User: The target is the flagellar basal body rod protein FlgB from Eubacteriales.

Target sequence: MVFDRLFTQNRILETAMQATQYKNQVILNNMANIDTPNYKKKTVEFENTLSKAIEETKKTGIDHMGTVMPNIKVSAKQNSTTLDGNSVDIETEMIDFYKNSTKYDFIVNSVLSNSNVTNTVYSTFK

Starting binder: DDDDDDDDDKKLKKLAKRLVSKYLKENLEMLEEFKEKLEKKSSKKSPRTLRFFKGMISFFTHRMKKILQ

Backbone model:
């Protein structure tokens, strides 16, 4: 019981940080391919899966965080607005990077301020 | 039992701070790698694109380094 609480909080934190880092890496890879003909940008969806795993872990007392990473949805965007068939829009990628990084900052601030990390992660990504 | 609860809180916070530091450093490395890729291809990109990327890199690098200090 007590051990589950300690492991659960750090498991939630690590999972959220790993997923957020992965999404940022995908965004940076899209930006690096702004000049690649026919490149289709990739998008990462993890927040619904993460929030549901947190809910199930809290309800059951059993660690459900292991279900997040294999269920992260990566989609290639097919529509293109450029002559070379590239679907990357630099302004969209920058906004997404800022948004995702801001969510990461909320988590970091929660840790450094000794706030409730589990509640912060859940509210940030639900 | 009181000591056990307080000790668990200290362990939780210590581990959480280690995780934050680890991922901040990894994020800085990702930005440096992207910066290097941008510099190698700078002559092939428009000045507007280069300005956006450089602004983004500078902003996030500065913010992450402030947190780590």
């Amino acid at each position: 019981m007590v051990f589950d609480r300690l492991f659960t909080q750090n498991r939630i934190l690590e999972t959220a940080m790993q997923a957020t880092q992965y999404k940022n890496q995908v965004i940076l890879n899209n930006m690096a391919n702004i000049d690649t003909p026919n490149y289709k940008k990739k998008t990462v969806e993890f927040e619904n899966t993460l929030s549901k795993a947190i809910e199930e872990t809290k309800k059951t007392g059993i660690d459900h965080m292991g279900t997040v990473m294999p269920n992260i949805k990566v989609s290639a965007k097919q529509n293109s607005t450029t002559l070379d068939g590239n679907s990357v829009d630099i302004e969209t990628e920058m906004i997404d990077f800022y948004k995702n990084s801001t969510k990461y900052d909320f988590i970091v601030n929660s840790v450094l301020s000794n706030s409730n990390v589990t509640n912060t992660v859940y509210s940030t990504f639900k | 039992d009181d000591d056990d609860d307080d000790d668990d809180d200290k362990k939780l916070k210590k581990l959480a701070k280690r995780l934050v530091s680890k991922y901040l450093k990894e994020n800085l490395e990702m930005l440096e790698e992207f910066k290097e890729k941008l510099e190698k291809k700078s002559s092939k990109k428009s000045p507007r694109t280069l300005r956006f990327f450089k602004g983004m890199i500078s902003f996030f690098t500065h913010r992450m380094k402030k947190i780590l200090q």

All structures and changes in binding here are predictions, not measurements.

The first mutant is A16L+N27L. Binder Ala16 rests against target Val111, while binder Asn27 only grazes target Gln21 and Tyr104. What happens?

Reply: It is predicted to bind more weakly than the start. Leu16 trades target Val111 for Leu13 and Val117, and Leu27 meets target Asn24. A hydrocarbon may suit that polar neighbor poorly, though either edit could be responsible.

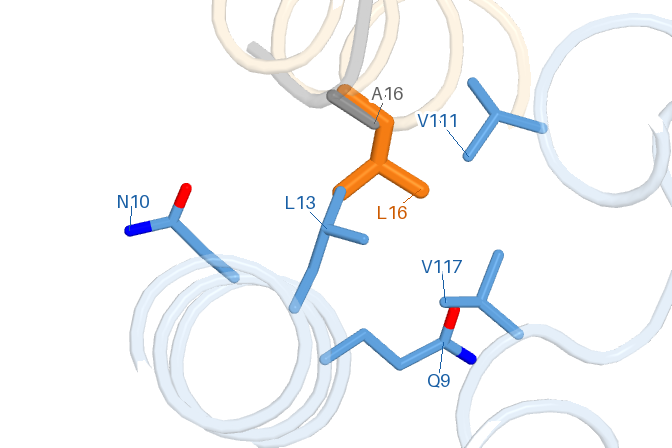
A16L near target Leu13, Val111 and Val117, with the old side chain gray, the new one orange and target residues blue. Only one of the repeated predictions is pictured each time, with dashes for its possible hydrogen bonds; the description keeps to bonds found in a majority of the models.

User: What about A16F+M56R? Binder Ala16 touches target Val111, and Met56, on the binder's second helix, lies against target Met31, Met94 and Phe97.

Reply: This mutant is also predicted to bind more weakly. Phe16 reaches target Gln9, Asn10, Leu13 and Val117, while Arg56 leaves methionine's partners for target Tyr98. A charged side chain is probably a poor filler for that hydrophobic patch.

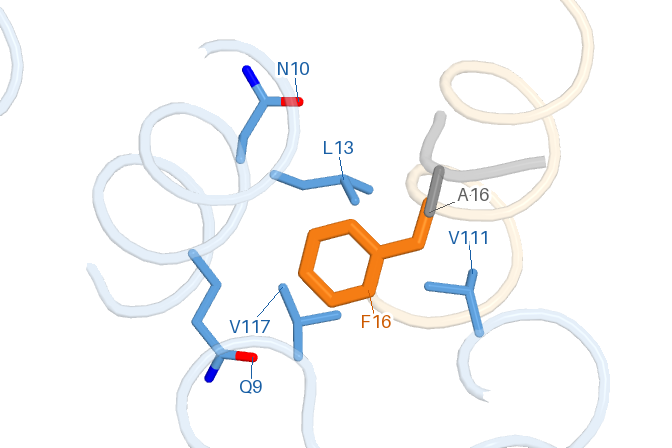
A16F among target Gln9, Asn10, Leu13, Val111 and Val117.

User: And N27V+M56I? Binder Asn27 brushes target Gln21 and Tyr104, and binder Met56 covers target Met31, Met94 and Phe97.

Reply: Predicted binding is much weaker. Val27 hardly reaches target Phe97, and Ile56 keeps that ring but loses both target methionines. Short, branched isoleucine may lack the reach this patch needs, although the valine could share the blame.

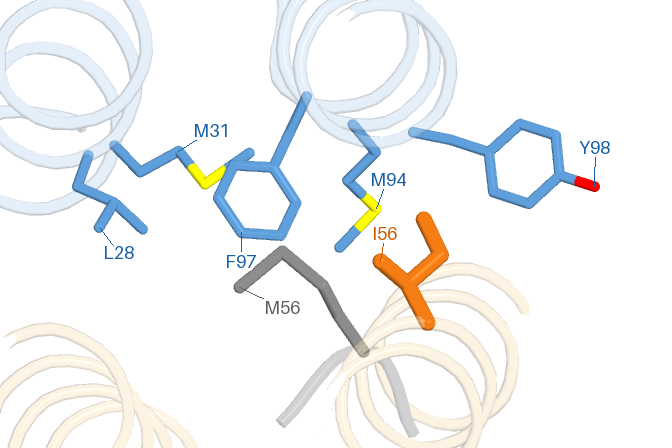
M56I beside target Met31, Met94 and Phe97.

User: A16V+F53L changes the binder's alanine at target Val111 and its phenylalanine at target Met31 and Ile90. How does it fare?

Reply: It is expected to bind more weakly. Val16 keeps target Val111 and adds Leu13, while Leu53 keeps target Met31 and swaps Ile90 for Met94. These contacts offer no clear explanation.

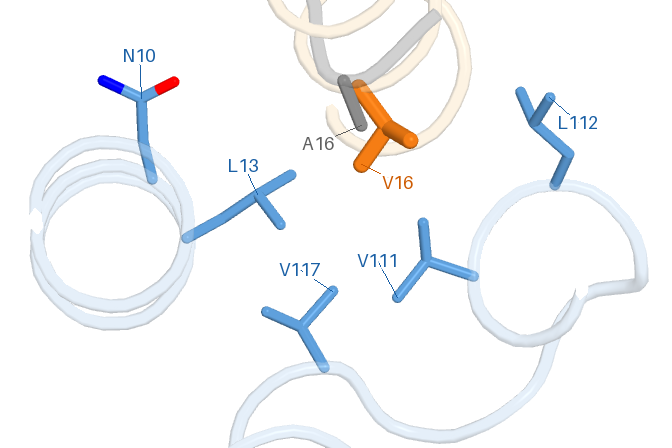
A16V with target Leu13, Val111 and Leu112.

User: In Y23R+F60I, binder Tyr23 starts against target Met17, Gln18 and Gln21, hydrogen bonding to Gln18. Binder Phe60 touches target Phe97, Tyr98 and Ser101. What follows?

Reply: The pair is predicted to bind more weakly. Arg23 lies along target Gln21 and Tyr104 and forms a salt bridge with Asp105, while Ile60 retains only target Phe97. The new charge pair apparently cannot make up for the lost aromatic packing.

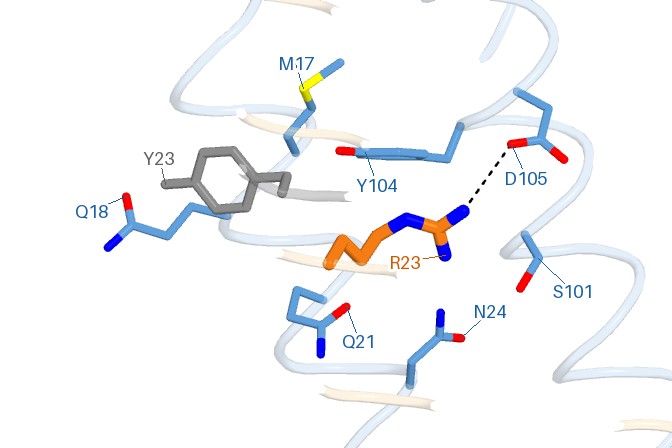
Y23R amid target Met17, Gln18, Gln21, Tyr104 and Asp105.

User: What does V20A+E39K do? Binder Val20 sits among target Met17, Val108 and Val111, and binder Glu39 has no lasting contact with the target.

Reply: The model has it binding more weakly, so the start remains the running best. Ala20 keeps target Val108 and gains a backbone hydrogen bond to Tyr104, but loses Met17 and Val111. Lys39 stays off the target. The lost packing may matter in this pose, though the charge reversal could too.

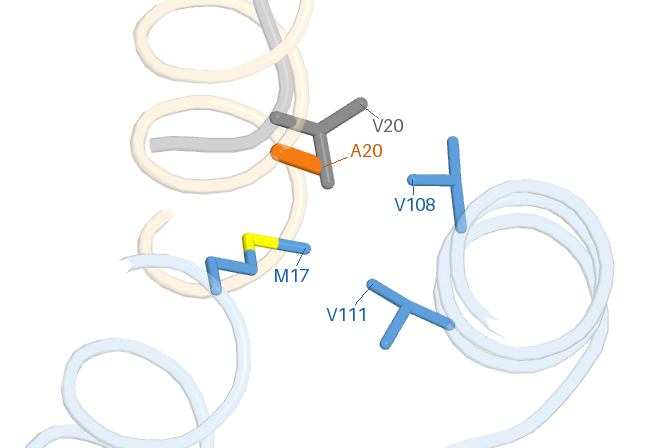
V20A facing target Met17, Val108 and Val111.

User: How about E26M+R63E? Binder Glu26 hydrogen bonds to target Gln21, and binder Arg63 forms a salt bridge with target Asp105.

Reply: Weaker binding is predicted. Met26 only skims target Gln21, and Glu63 finds no stable partner. Giving up both polar links together plausibly accounts for it.

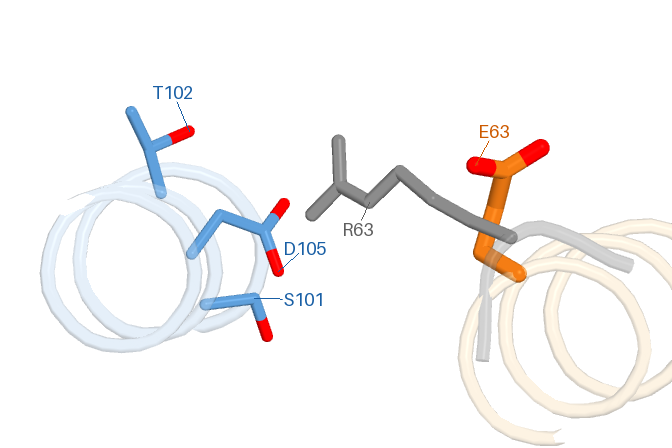
R63E near target Ser101, Thr102 and Asp105.

User: Next is D5G+F34I. Binder Asp5 grazes target Arg5, and binder Phe34 lies on target Leu28, Met31 and Ala32.

Reply: This mutant is predicted to bind more tightly and becomes the running best, with both edits carried forward. Gly5 has no lasting contact, and binder Ile34 keeps the ring's partners. The pose shifts, with binder Lys13 gaining target Val111 and a hydrogen bond to Asn114. A smaller hydrophobic side chain may let the helix settle better, but neither edit is tested alone.

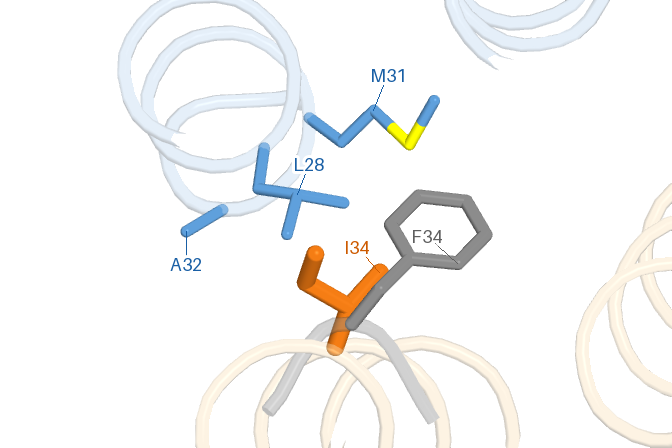
F34I against target Leu28, Met31 and Ala32, with the old binder laid onto the new pose.

User: From there, what of D9E+N27K? Binder Asp9 now touches target Asn114, and binder Asn27 hydrogen bonds to target Gln21 and Gln25 while touching Leu28.

Reply: It is predicted to bind more weakly than the running best. Glu9 scarcely reaches target Asn114, and Lys27 lies along target Asn24, Gln25 and Leu28 without those hydrogen bonds. Asparagine's compact amide, both donor and acceptor, probably matches the glutamines better.

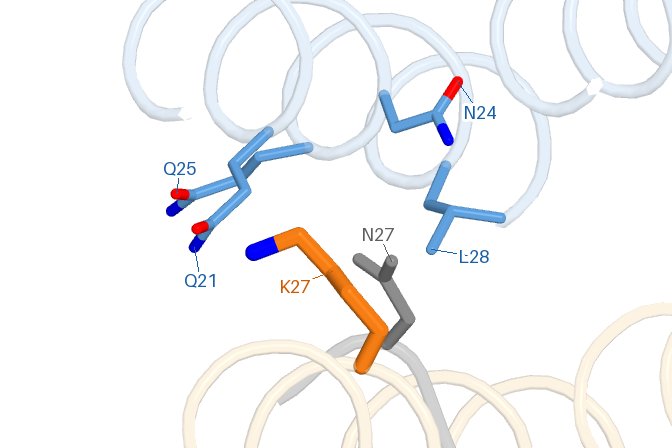
N27K among target Gln21, Asn24, Gln25 and Leu28.

User: And D9P+V20F? Binder Asp9 meets target Asn114, and binder Val20 now rests on target Tyr104 and Val108.

Reply: Predicted binding is about the same, so neither edit is kept. Pro9 leaves the target, while Phe20 has the same partners as valine. The site seems to accept a ring without clearly rewarding it.

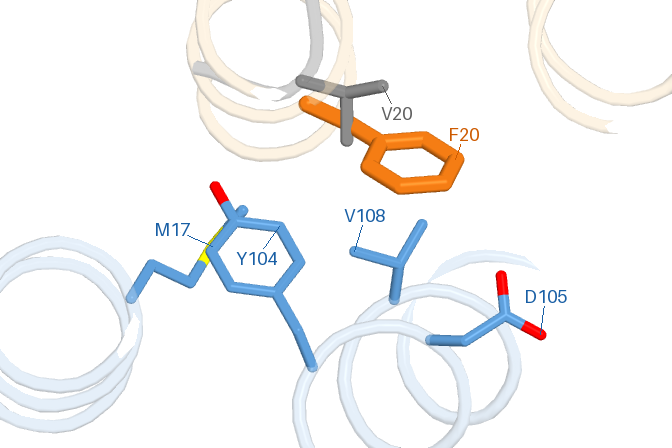
V20F beside target Tyr104 and Val108.

User: In K11V+L15E, binder Lys11 starts out brushing target Leu6, and binder Leu15 touches target Asn10 and Leu13. What is the result?

Reply: The mutant is computed to bind more weakly. Val11 settles on target Leu6, but Glu15, while keeping target Leu13, comes close to target Glu14. Repulsion between the two acids is a likely cause.

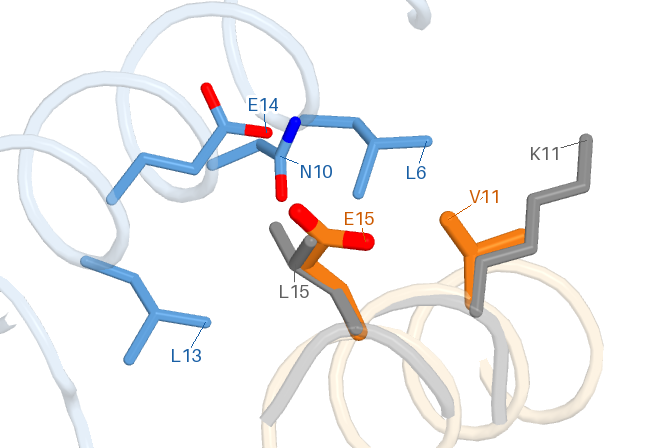
L15E and K11V with target Leu6, Asn10, Leu13 and Glu14.

User: What about Y23K+E26K? Binder Tyr23 spans target Met17, Gln18, Gln21 and Tyr104, and binder Glu26 hydrogen bonds to target Gln21.

Reply: It is predicted to bind far more weakly. Lys23 holds only target Gln21 and Tyr104, and Lys26 moves to target Gln25, giving up the hydrogen bond. Flexible lysines probably replace neither a broad ring nor a hydrogen bond acceptor.

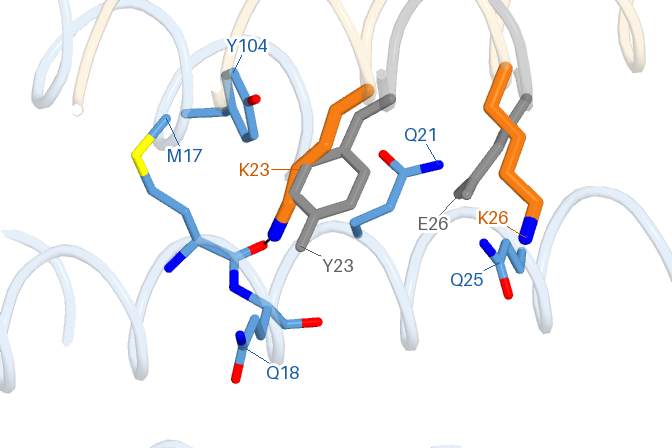
Y23K and E26K near target Met17, Gln18, Gln21, Gln25 and Tyr104.

User: How does F60I+R63T do? Binder Phe60 contacts target Phe97 and Ser101, and binder Arg63 pairs with target Asp105.

Reply: There is little change in predicted binding, and the running best stands. Ile60 keeps target Phe97, while Thr63 loses touch with the target. Neither the ring nor the salt bridge appears essential in this pose, which hints that the edits at binder positions 23 and 26 mattered in the earlier pairings.

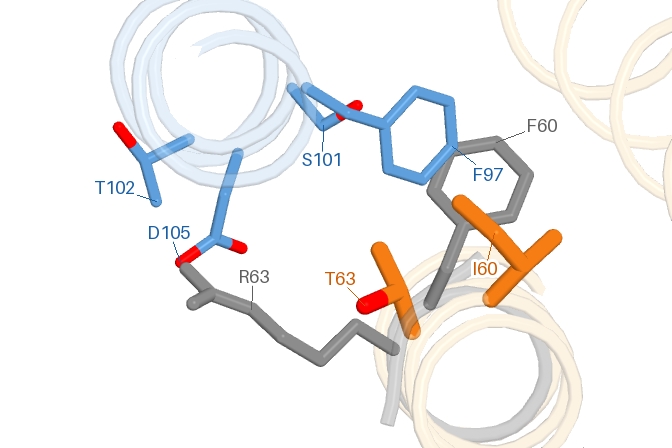
F60I and R63T opposite target Phe97, Ser101 and Asp105.

User: Consider K13E+K41L. Binder Lys13 touches target Val111 and Leu112, hydrogen bonding to the Leu112 backbone and to Asn114. Lys41, in the binder's loop, grazes target Asp35.

Reply: It is predicted to bind about as tightly, and is not carried forward. Glu13 loses all those contacts, while Leu41 leans on target Asp35 and binder Thr49 gains target Ile90. The gains may offset the losses, or the lysine's bonds may be worth little.

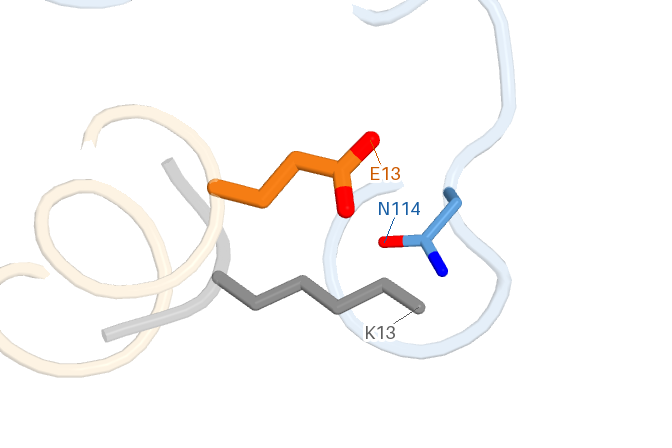
K13E near target Asn114, with the old binder overlaid on the new pose.

User: And Y23L+N27S? Binder Tyr23 covers target Met17, Gln18, Gln21 and Tyr104, and binder Asn27 bonds to target Gln21 and Gln25 beside Leu28.

Reply: Much weaker binding is predicted. Leu23 still touches target Met17, Gln21 and Tyr104 and adds Thr20, but Ser27 makes only glancing contact with target Gln21, Asn24 and Leu28. Serine seems too short for the hydrogen bonds, and losing the ring may add to the cost.

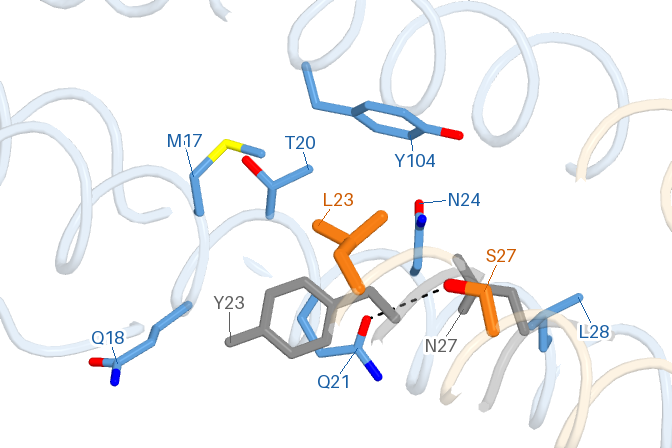
Y23L and N27S among target Met17, Thr20, Gln21, Asn24, Leu28 and Tyr104.

User: What happens with E26K+L31V? Binder Glu26 hydrogen bonds to target Gln21, and binder Leu31 rests on target Leu28.

Reply: This one is expected to bind more weakly. Each new side chain only just reaches the old partner. Lysine cannot accept the hydrogen bond and valine is shorter than leucine, so both may loosen the middle of the interface.

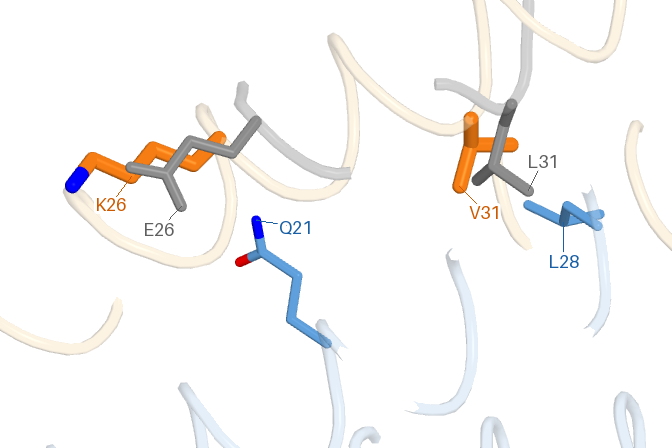
L31V and E26K by target Gln21 and Leu28, with the old binder superposed on the new pose.

User: K13R+A16K replaces the binder's lysine at target Val111, Leu112 and Asn114, and its alanine at target Val111. How does it compare?

Reply: Predicted binding is essentially unchanged, so the running best stays. The pose shifts, and Arg13 still reaches target Asn114 and the Leu112 backbone. Lys16 touches target Leu13 and Val111 and hydrogen bonds to Gln9. Binder Leu12 loses target Gln9 and Asn10, perhaps cancelling the gain.

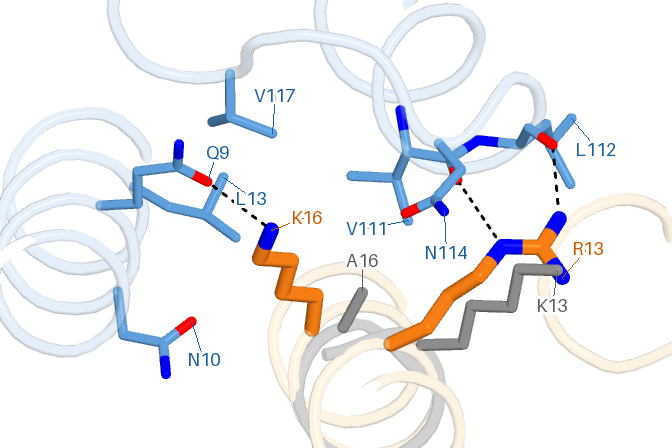
A16K and K13R near target Gln9, Leu13, Val111, Leu112 and Asn114, with the old binder laid onto the new pose.

User: What of L12M+I67V? Binder Leu12 nestles among target Gln9, Asn10, Leu13 and Val111, and binder Ile67 touches target Val108 and Leu112.

Reply: It is predicted to bind more weakly. Met12 gains target Leu6 but drops Gln9 and Val111, and Val67 no longer holds the target. Binder Lys13 also loses contacts, suggesting that this end of the interface fits less snugly.

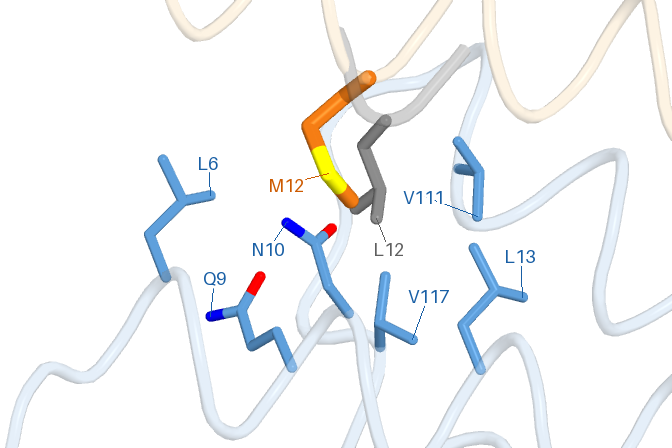
L12M amid target Leu6, Gln9, Asn10, Leu13 and Val111.

User: And V20A+M30K? Binder Val20 touches target Tyr104 and Val108, and binder Met30 lies on target Leu28 and Asn29.

Reply: This mutant is predicted to bind more tightly and becomes the running best. Ala20 keeps target Val108, while Lys30 keeps methionine's partners and adds a hydrogen bond to target Asn29. Hydrogen bonds also appear from binder Tyr23 to target Asn24 and from the binder's Leu19 backbone to target Tyr104. Lysine's hydrocarbon stem and polar tip may suit this mixed surface. V20A was earlier part of a losing pair, so its effect may depend on the pose or be outweighed by its partner edit.

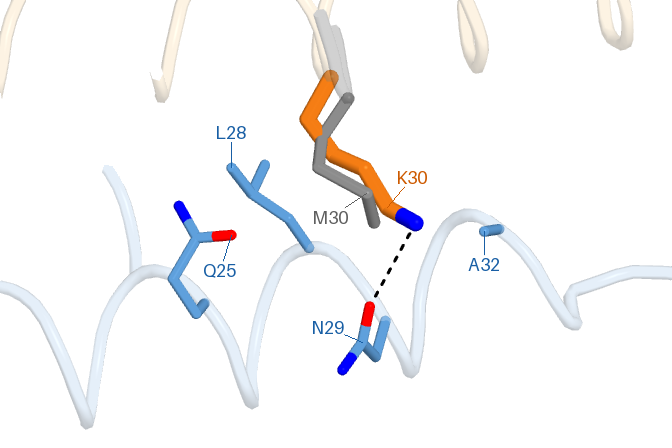
M30K beside target Gln25, Leu28, Asn29 and Ala32.

User: Which design is best overall?

Reply: The one carrying D5G+V20A+M30K+F34I, which is predicted to bind far more tightly than the start, with a confidently modelled interface.

Final binder: DDDDGDDDDKKLKKLAKRLASKYLKENLEKLEEIKEKLEKKSSKKSPRTLRFFKGMISFFTHRMKKILQ

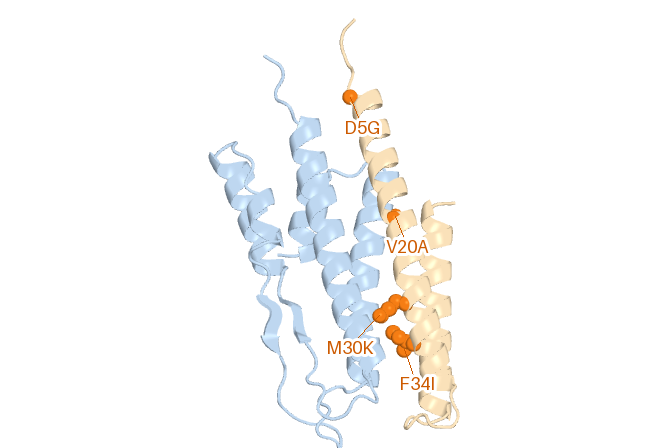
The final complex, with the target pale blue, the binder pale orange and side chains that differ from the start as orange spheres.

User: What does this target want from a binder?

Reply: The predictions favor a polar center on the binder's first helix: aromatic Tyr23 against target Gln21 and Tyr104, the acceptor Glu26 for target Gln21, and the amide of Asn27 for target Gln21, Asn24 and Gln25. Every large predicted loss involves binder position 23 or 27, though edits always come in pairs.

Around that center, they favor hydrophobic side chains of suitable length: binder Leu12 near target Leu6 and Gln9, binder Leu31 and Ile34 on target Leu28, binder Met56 across target Met31, Met94 and Phe97, and binder Ile67 at target Val108. The best design also has alanines at positions 16 and 20 and a lysine at 30 reaching target Asn29. Binder positions 13, 60 and 63 look more tolerant.

The predictions argue against larger hydrophobic residues at binder position 16, at least in the starting pose, an acid beside target Glu14, a charged or short branched residue at binder position 56, and edits that strip the hydrogen bonds around target Gln21.